The target is ribosomal RNA large subunit methyltransferase E from Alphaproteobacteria: MANNLINNSRVKVKVKKGAKSVSSRRWLERQLNDPYVIAAKNDGYRSRSAYKLIEINEKYNLFKKGQAVVDLGSAPGGWSQVASKFIGSPNKGKIVSIDIQDVEPIEGVIFINGSIMDEEIITVIKQKLASKADLIISDMAPHASGHKSTDQTRSLLLAELALDAAIQLLKENGAFCCKLIRGKGEEDLVKNMRANFSEIKRFKPTASRKDSAEIFLIGLNFNNQDLA

The starting design is a 78-residue helical minibinder: MTLARWLERKLRKVKNSEELEEIFERILDAFYDYGYLNDEVDEIIEEEIRKWFKRNGLSGEEMEEFLRRFRELRRRFQ

Here is the predicted structure of the unmutated complex.
């Protein structure tokens, strides 16, 4: 699907001389000529990250019509758009998305402008969803700092928080998918996921930039550990 | 409480106050970057620090000294 859309985007855009630096000009040219950015504009997705989730779903069949889904750290909403389309919300299923940044409304998506750190946030999410979730998704990532080890450490902490929220929100047999910038501590996170999910998958979408250290961790068949 | 639950689990592995300070430097940095810091988060963090000191049998004096340093560190993130 995404690869076919990319093939239609062969026109290149050049950034005129006058960019602040060579690296700034190269970055802007990559953005303007990125076929997934072009496809996202054409398809009405808010972010090229939408195609990463579409590809993950093609591989692992995460979405089913009628599901209850939570999108953690959803701004600008690309993953929420994808989820809503696949589950059929609002007519079938329900998606609750949450971010501290405000998000333009998305038809079929219930949005909480708040933090997963907030007291009672798990209760609020369950109330809006009216159930536990079949699937928790998170594309949370740090702002790029230019320092890989800093970005990796920040990403790990965000993924750990997403997993902890997911453990409280998921139904038995539910699934979890989160972004991780690869680095130190990845195996400790995977060990924690193994305690809660029957299968763990690592996946790097073709929509991810080749030089990015990002991967996606997928936990399948959540087992509620009876933590009472 | 996602944060309190996560902190309790993460702090179980911390063996001394030097490690405690190091882990909170990383936590504060990540939370600041993502925009998670606020007064409620601060209160939860300080309560979990207090619990850590009590669980490890450390004096109230040591705990209050650490909290003073933590508050100093926290101010560096606004």

The site centres on the target's hydrophobic Met117, Met140, Leu157, Leu158 and Leu161, bordered by polar residues including His143, Arg154, Glu160 and Asp164. Every structure here is computed, and every verdict on binding derives from those models, with nothing measured.

Q: Binder Leu3 and Phe31 rest on target Met117, Phe31 also meets Leu161, and binder Glu40 lies near the like-charged target Asp118. Do Leu3→Lys, Phe31→Tyr and Glu40→Gln give better predicted affinity than the starting design has?

A: No, far poorer predicted affinity, with no reliable placement on the target. A charge and a hydroxyl probably suit the hydrophobic patch badly, though no single swap can be blamed.

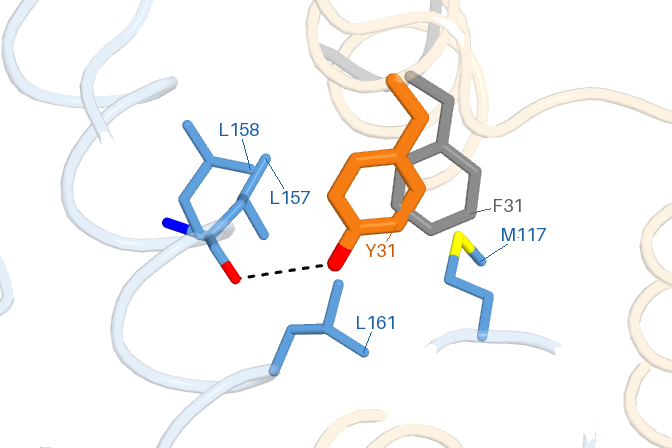
Phe31→Tyr, with the old side chain gray, the new one orange, and target Met117, Leu157, Leu158 and Leu161 blue. Each close-up shows one of several predicted models, with close polar atoms joined by dashes; the description keeps to bonds found in a majority of the models.

Q: Tyr34, in binder helix 2, lies against target Met140 and Leu158. Is predicted binding lost with Tyr34→Trp?

A: Yes, predicted binding declines sharply, and the bound arrangement becomes uncertain. The larger indole may not fit here.

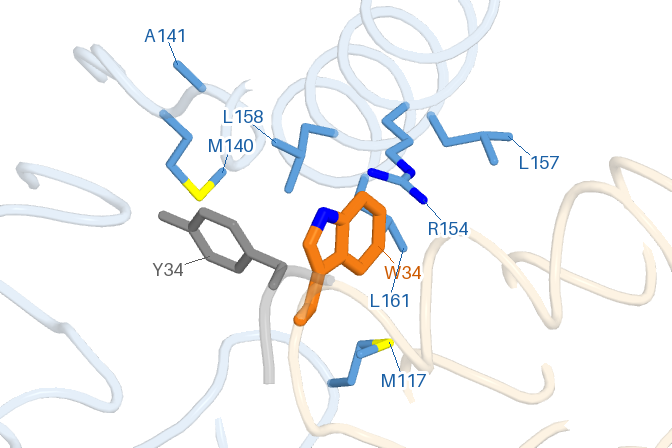
Tyr34→Trp among target Met140, Ala141 and Leu158.

Q: Ala4, in binder helix 1, has no consistent target contact. So if I introduce Ala4→Arg, does modelled binding go down?

A: No, it goes up, and this variant becomes the running best. Arg4 only grazes target Glu119, so the contacts explain little, although the opposite charges may attract.

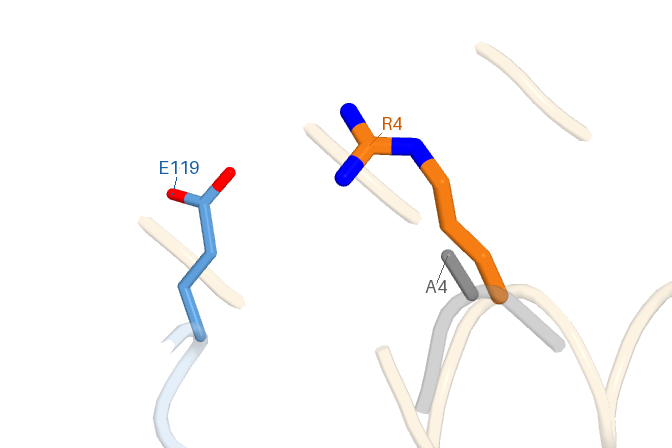
Ala4→Arg beside target Glu119.

Q: Gly35, in the loop after binder helix 2, just brushes target Ile100. Does Gly35→Thr give better predicted affinity than the running best has?

A: No, much poorer, and no convincing complex emerges. The turn may require a backbone shape that glycine adopts easily and branched threonine resists.

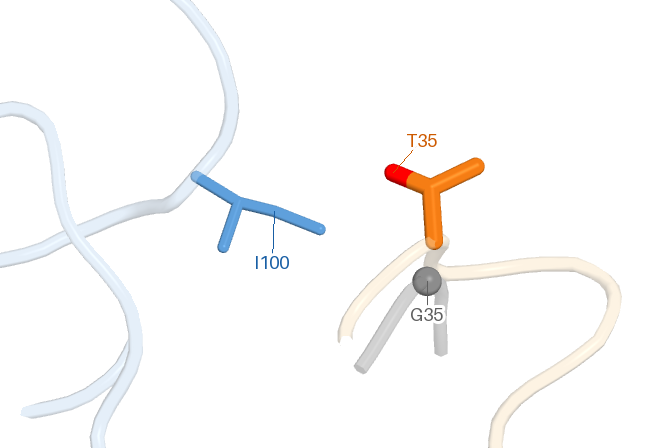
Gly35→Thr near target Ile100.

Q: Ala30, in binder helix 2, sits against target Arg154 and Leu157. Is computed binding lost with Ala30→Met?

A: Yes, it declines steeply. Met30 adds target Leu158, but binder Phe31 and Tyr36 both lose Leu161, and Tyr36 also leaves Ile100. The long side chain seems to gain its contact by displacing its neighbours.

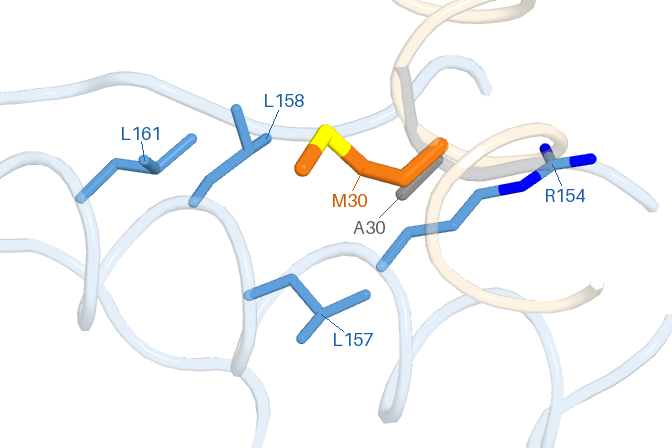
Ala30→Met with target Arg154, Leu157, Leu158 and Leu161.

Q: In the running best, binder Tyr34 touches target Met140, Ala141 and Leu158. So if I introduce Tyr34→Met, does predicted binding go down?

A: No, it holds about steady, and Tyr34 stays. Met34 keeps only Leu158, while binder Lys10 loses target Leu157 and binder Tyr36 loses Leu161. Apparently the ring is dispensable, and a flexible chain fits more readily than tryptophan.

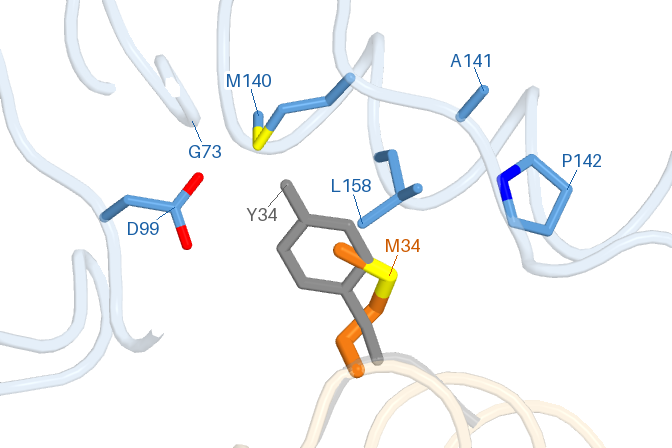
Tyr34→Met near target Met140, Ala141, Pro142 and Leu158.

Q: Binder Ala30 still faces target Arg154 and Leu157. Does Ala30→Glu improve on the running best's predicted affinity?

A: No, predicted affinity is far poorer, and the binder cannot be placed with confidence. Although Arg154 offers an opposite charge, the carboxylate would probably be buried beside leucines, shedding its water at a high cost.

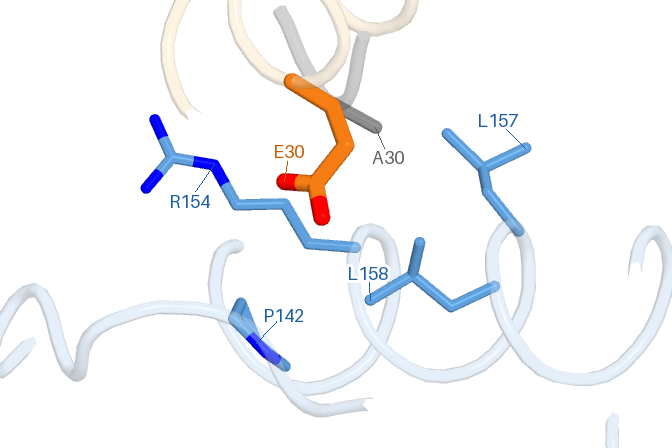
Ala30→Glu with target Pro142, Arg154, Leu157 and Leu158.

Q: The binder's loop residue Tyr36 contacts target Ile100, Ser115, Ile116, Met117 and Leu161. Is modelled binding lost with Tyr36→Trp?

A: No, it's gained, and Trp36 joins Arg4 in the running best. It keeps Ile116, Met117 and Leu161, trading Ile100 and Ser115 for Met140 and Leu158. The broader ring likely fills the target's hydrophobic centre better.

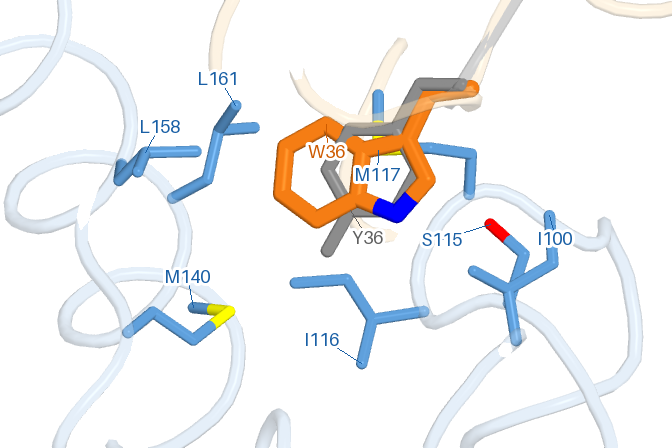
Tyr36→Trp among target Ile116, Met117, Met140, Leu158 and Leu161.

Q: Thr2, in binder helix 1, touches target Asp164 and Ala165 and hydrogen-bonds to Gln168. Binder Tyr34 meets target Met140, Ala141 and Leu158. So if I introduce Thr2→Val and Tyr34→Lys, does predicted binding go down?

A: No, it goes up, and both swaps are kept. Val2 nestles against target Ile122 and Ala165, while Lys34 retains Leu158 and hydrogen-bonds to the Ala141 backbone. Binder Arg5 loses its salt bridge to target Asp164. The nonpolar packing, the new hydrogen bond or both may outweigh that loss.

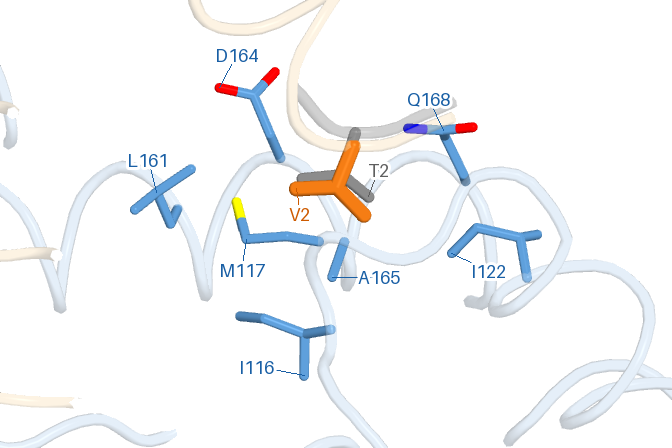
Thr2→Val near target Ile122, Asp164, Ala165 and Gln168.

Q: Phe31, in binder helix 2, covers target Met117 and Leu161. Does Phe31→Arg give better computed affinity than the running best has?

A: No, far poorer, with no dependable docking. This hydrophobic spot probably rejects polar groups, which also fits the earlier variant containing Tyr31.

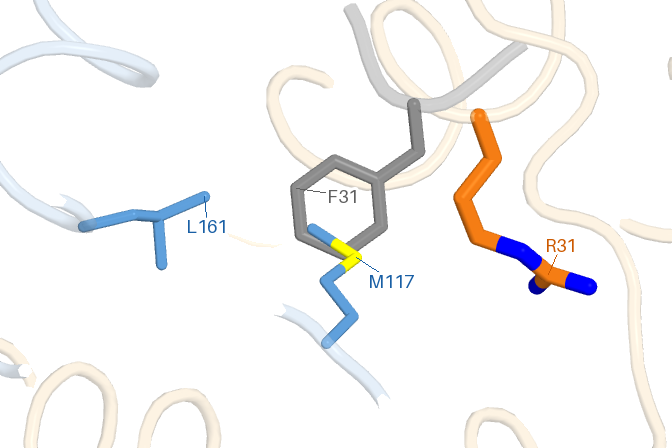
Phe31→Arg beside target Met117 and Leu161.

Q: In binder helix 2, Ile27 skims target Leu157. Binder Asp33 touches target Pro142, hydrogen-bonds with His143 through side chain and backbone, and forms a salt bridge with Arg154. Is predicted binding lost with Ile27→Phe and Asp33→Leu?

A: Yes, it declines greatly. Phe27 reaches target Met117, and binder Arg5 regains Asp164 and touches Ile167, but Leu33 merely leans on His143. Losing the polar network is the likely cause, although the bulkier Phe27 could contribute.

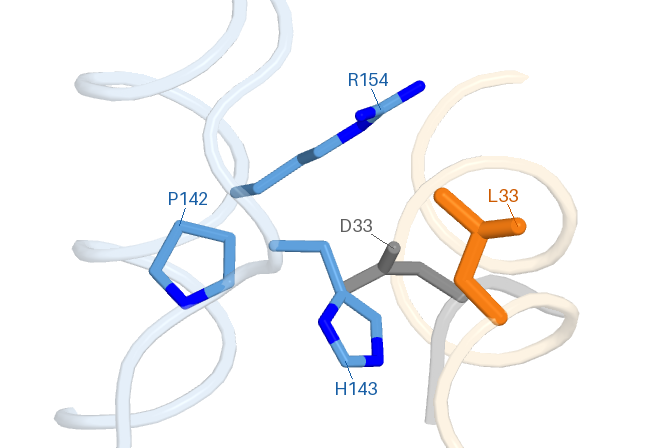
Asp33→Leu with target Pro142, His143 and Arg154.

Q: At the binder's N-terminal end, Met1 touches target Glu119 and Arg5 touches Gln168. Binder Trp6 spans target Leu157, Glu160, Leu161 and Asp164, hydrogen-bonding to Glu160. So if I introduce Met1→Gly, Arg5→Phe and Trp6→Phe, does modelled binding go down?

A: No, it goes up, and all three swaps enter the running best. Gly1 makes only glancing contact, Phe5 lies across target Asp164, Ile167 and Gln168, and Phe6 keeps Leu157, Glu160 and Leu161. Binder Arg4 gains a salt bridge to Glu119, and target Ile116 now meets binder Val2 instead of Trp36. Helix 1 may sit more snugly, but the swaps' contributions cannot be separated.

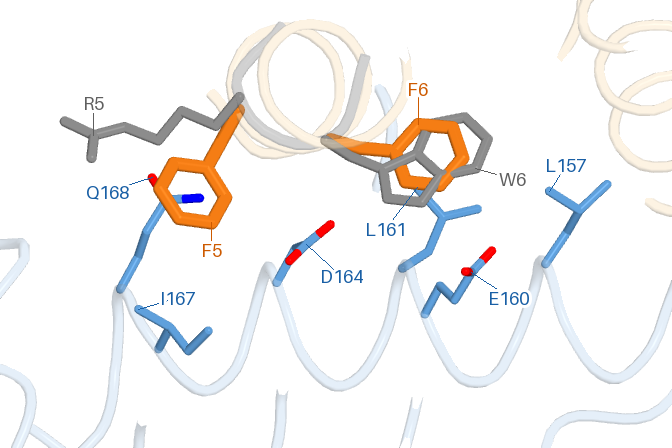
Trp6→Phe and Arg5→Phe along target Leu157, Glu160, Leu161, Asp164, Ile167 and Gln168.

Q: Binder Phe5 covers target Asp164, Ile167 and Gln168, while Glu40, in binder helix 3, remains near target Asp118. Do Phe5→Met and Glu40→Lys give better predicted affinity than the running best has?

A: No, about equal, so neither is kept. Met5 has the same partners, and Lys40 forms a salt bridge with target Glu119. Binder Trp36 takes Ile116 back from Val2, and binder Val41 gains Met117. The bridge may be worth little at the rim, or the changes may cancel.

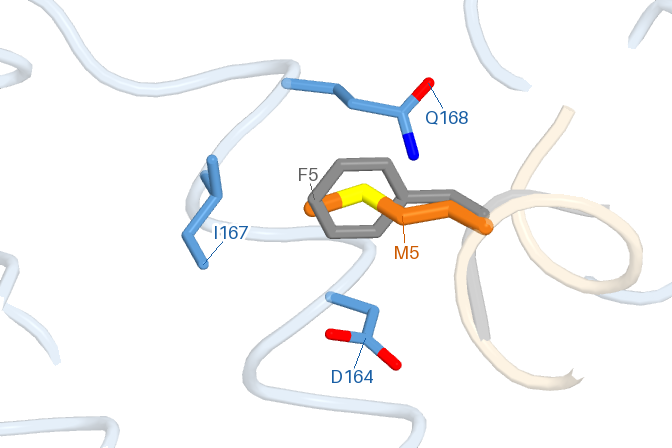
Phe5→Met beside target Asp164, Ile167 and Gln168.

Q: Binder Asp33 still engages target Pro142, His143 and Arg154. Is computed binding lost with Asp33→Glu?

A: No, it's roughly preserved, and Asp33 stays. Glu33 still hydrogen-bonds to His143 and touches Pro142 and Arg154, but lacks the salt bridge. This suggests that the hydrogen bonds matter more than the charge pairing.

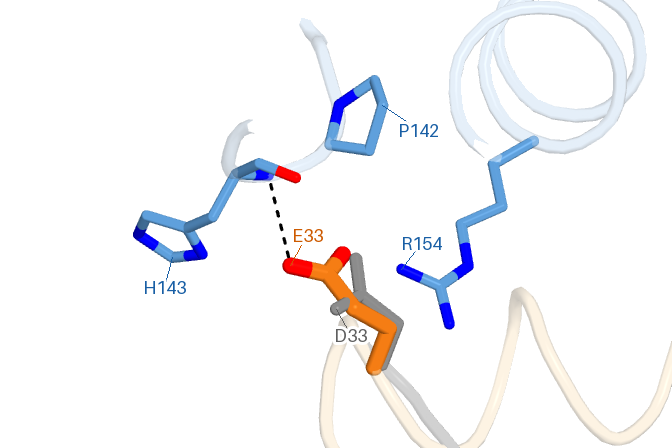
Asp33→Glu with target Pro142, His143 and Arg154.

Q: Binder Phe6 rests on target Leu157, Glu160 and Leu161. So if I introduce Phe6→Met, does predicted binding go down?

A: No, it holds about steady, leaving the running best unchanged. Met6 touches target Leu161 and Asp164, and binder Val2 picks up Met117. Nonpolar cover for Leu161, which tryptophan, phenylalanine and methionine all supply, may be what counts.

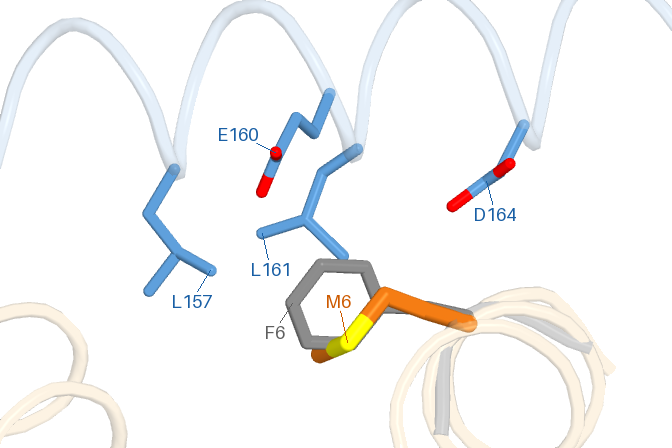
Phe6→Met near target Leu157, Glu160, Leu161 and Asp164.

Q: Binder Ala30 remains tucked against target Arg154 and Leu157. Does Ala30→Ile give better modelled affinity than the running best has?

A: No, about equal, and Ala30 stays. Ile30 adds target Pro142 and Leu158, but binder Asp33 loses its packing against Pro142 and Arg154 and a backbone hydrogen bond to His143. Gains and losses seem to balance. Isoleucine may intrude less than the longer methionine, though that swap was made in an earlier design.

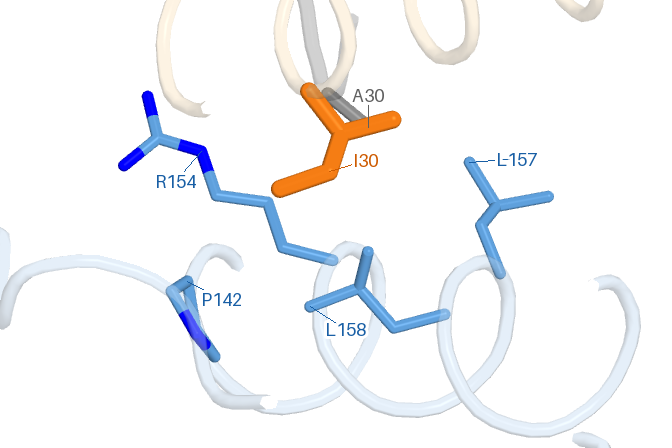
Ala30→Ile with target Pro142, Arg154, Leu157 and Leu158.

The best design overall carries Met1→Gly, Thr2→Val, Ala4→Arg, Arg5→Phe, Trp6→Phe, Tyr34→Lys and Tyr36→Trp. Its interface is confidently modelled, and it is predicted to bind far better than the start.

Its sequence is: GVLRFFLERKLRKVKNSEELEEIFERILDAFYDKGWLNDEVDEIIEEEIRKWFKRNGLSGEEMEEFLRRFRELRRRFQ

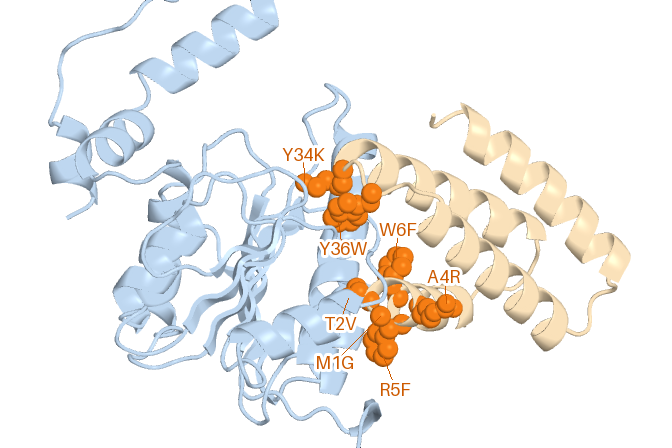
The whole final complex, with the target pale blue, the binder pale orange and side chains that differ from the start as orange spheres.

The predictions favor a binder that covers target Met117, Met140, Leu158 and Leu161 with nonpolar side chains, chiefly Phe31 and Trp36, supported by Leu3. Along binder helix 1, they favor Val2 and phenylalanine or methionine at positions 5 and 6, though those gains come from grouped swaps, plus Arg4 facing target Glu119. At the polar edge, they favor a carboxylate at binder position 33 that hydrogen-bonds to target His143. Binder position 34 accepts tyrosine, methionine or lysine against target Leu158.

On the binder, the models argue for keeping Gly35 and a compact nonpolar residue at position 30. The things to avoid are tryptophan at 34, methionine or glutamate at 30, and polar or charged groups at 31.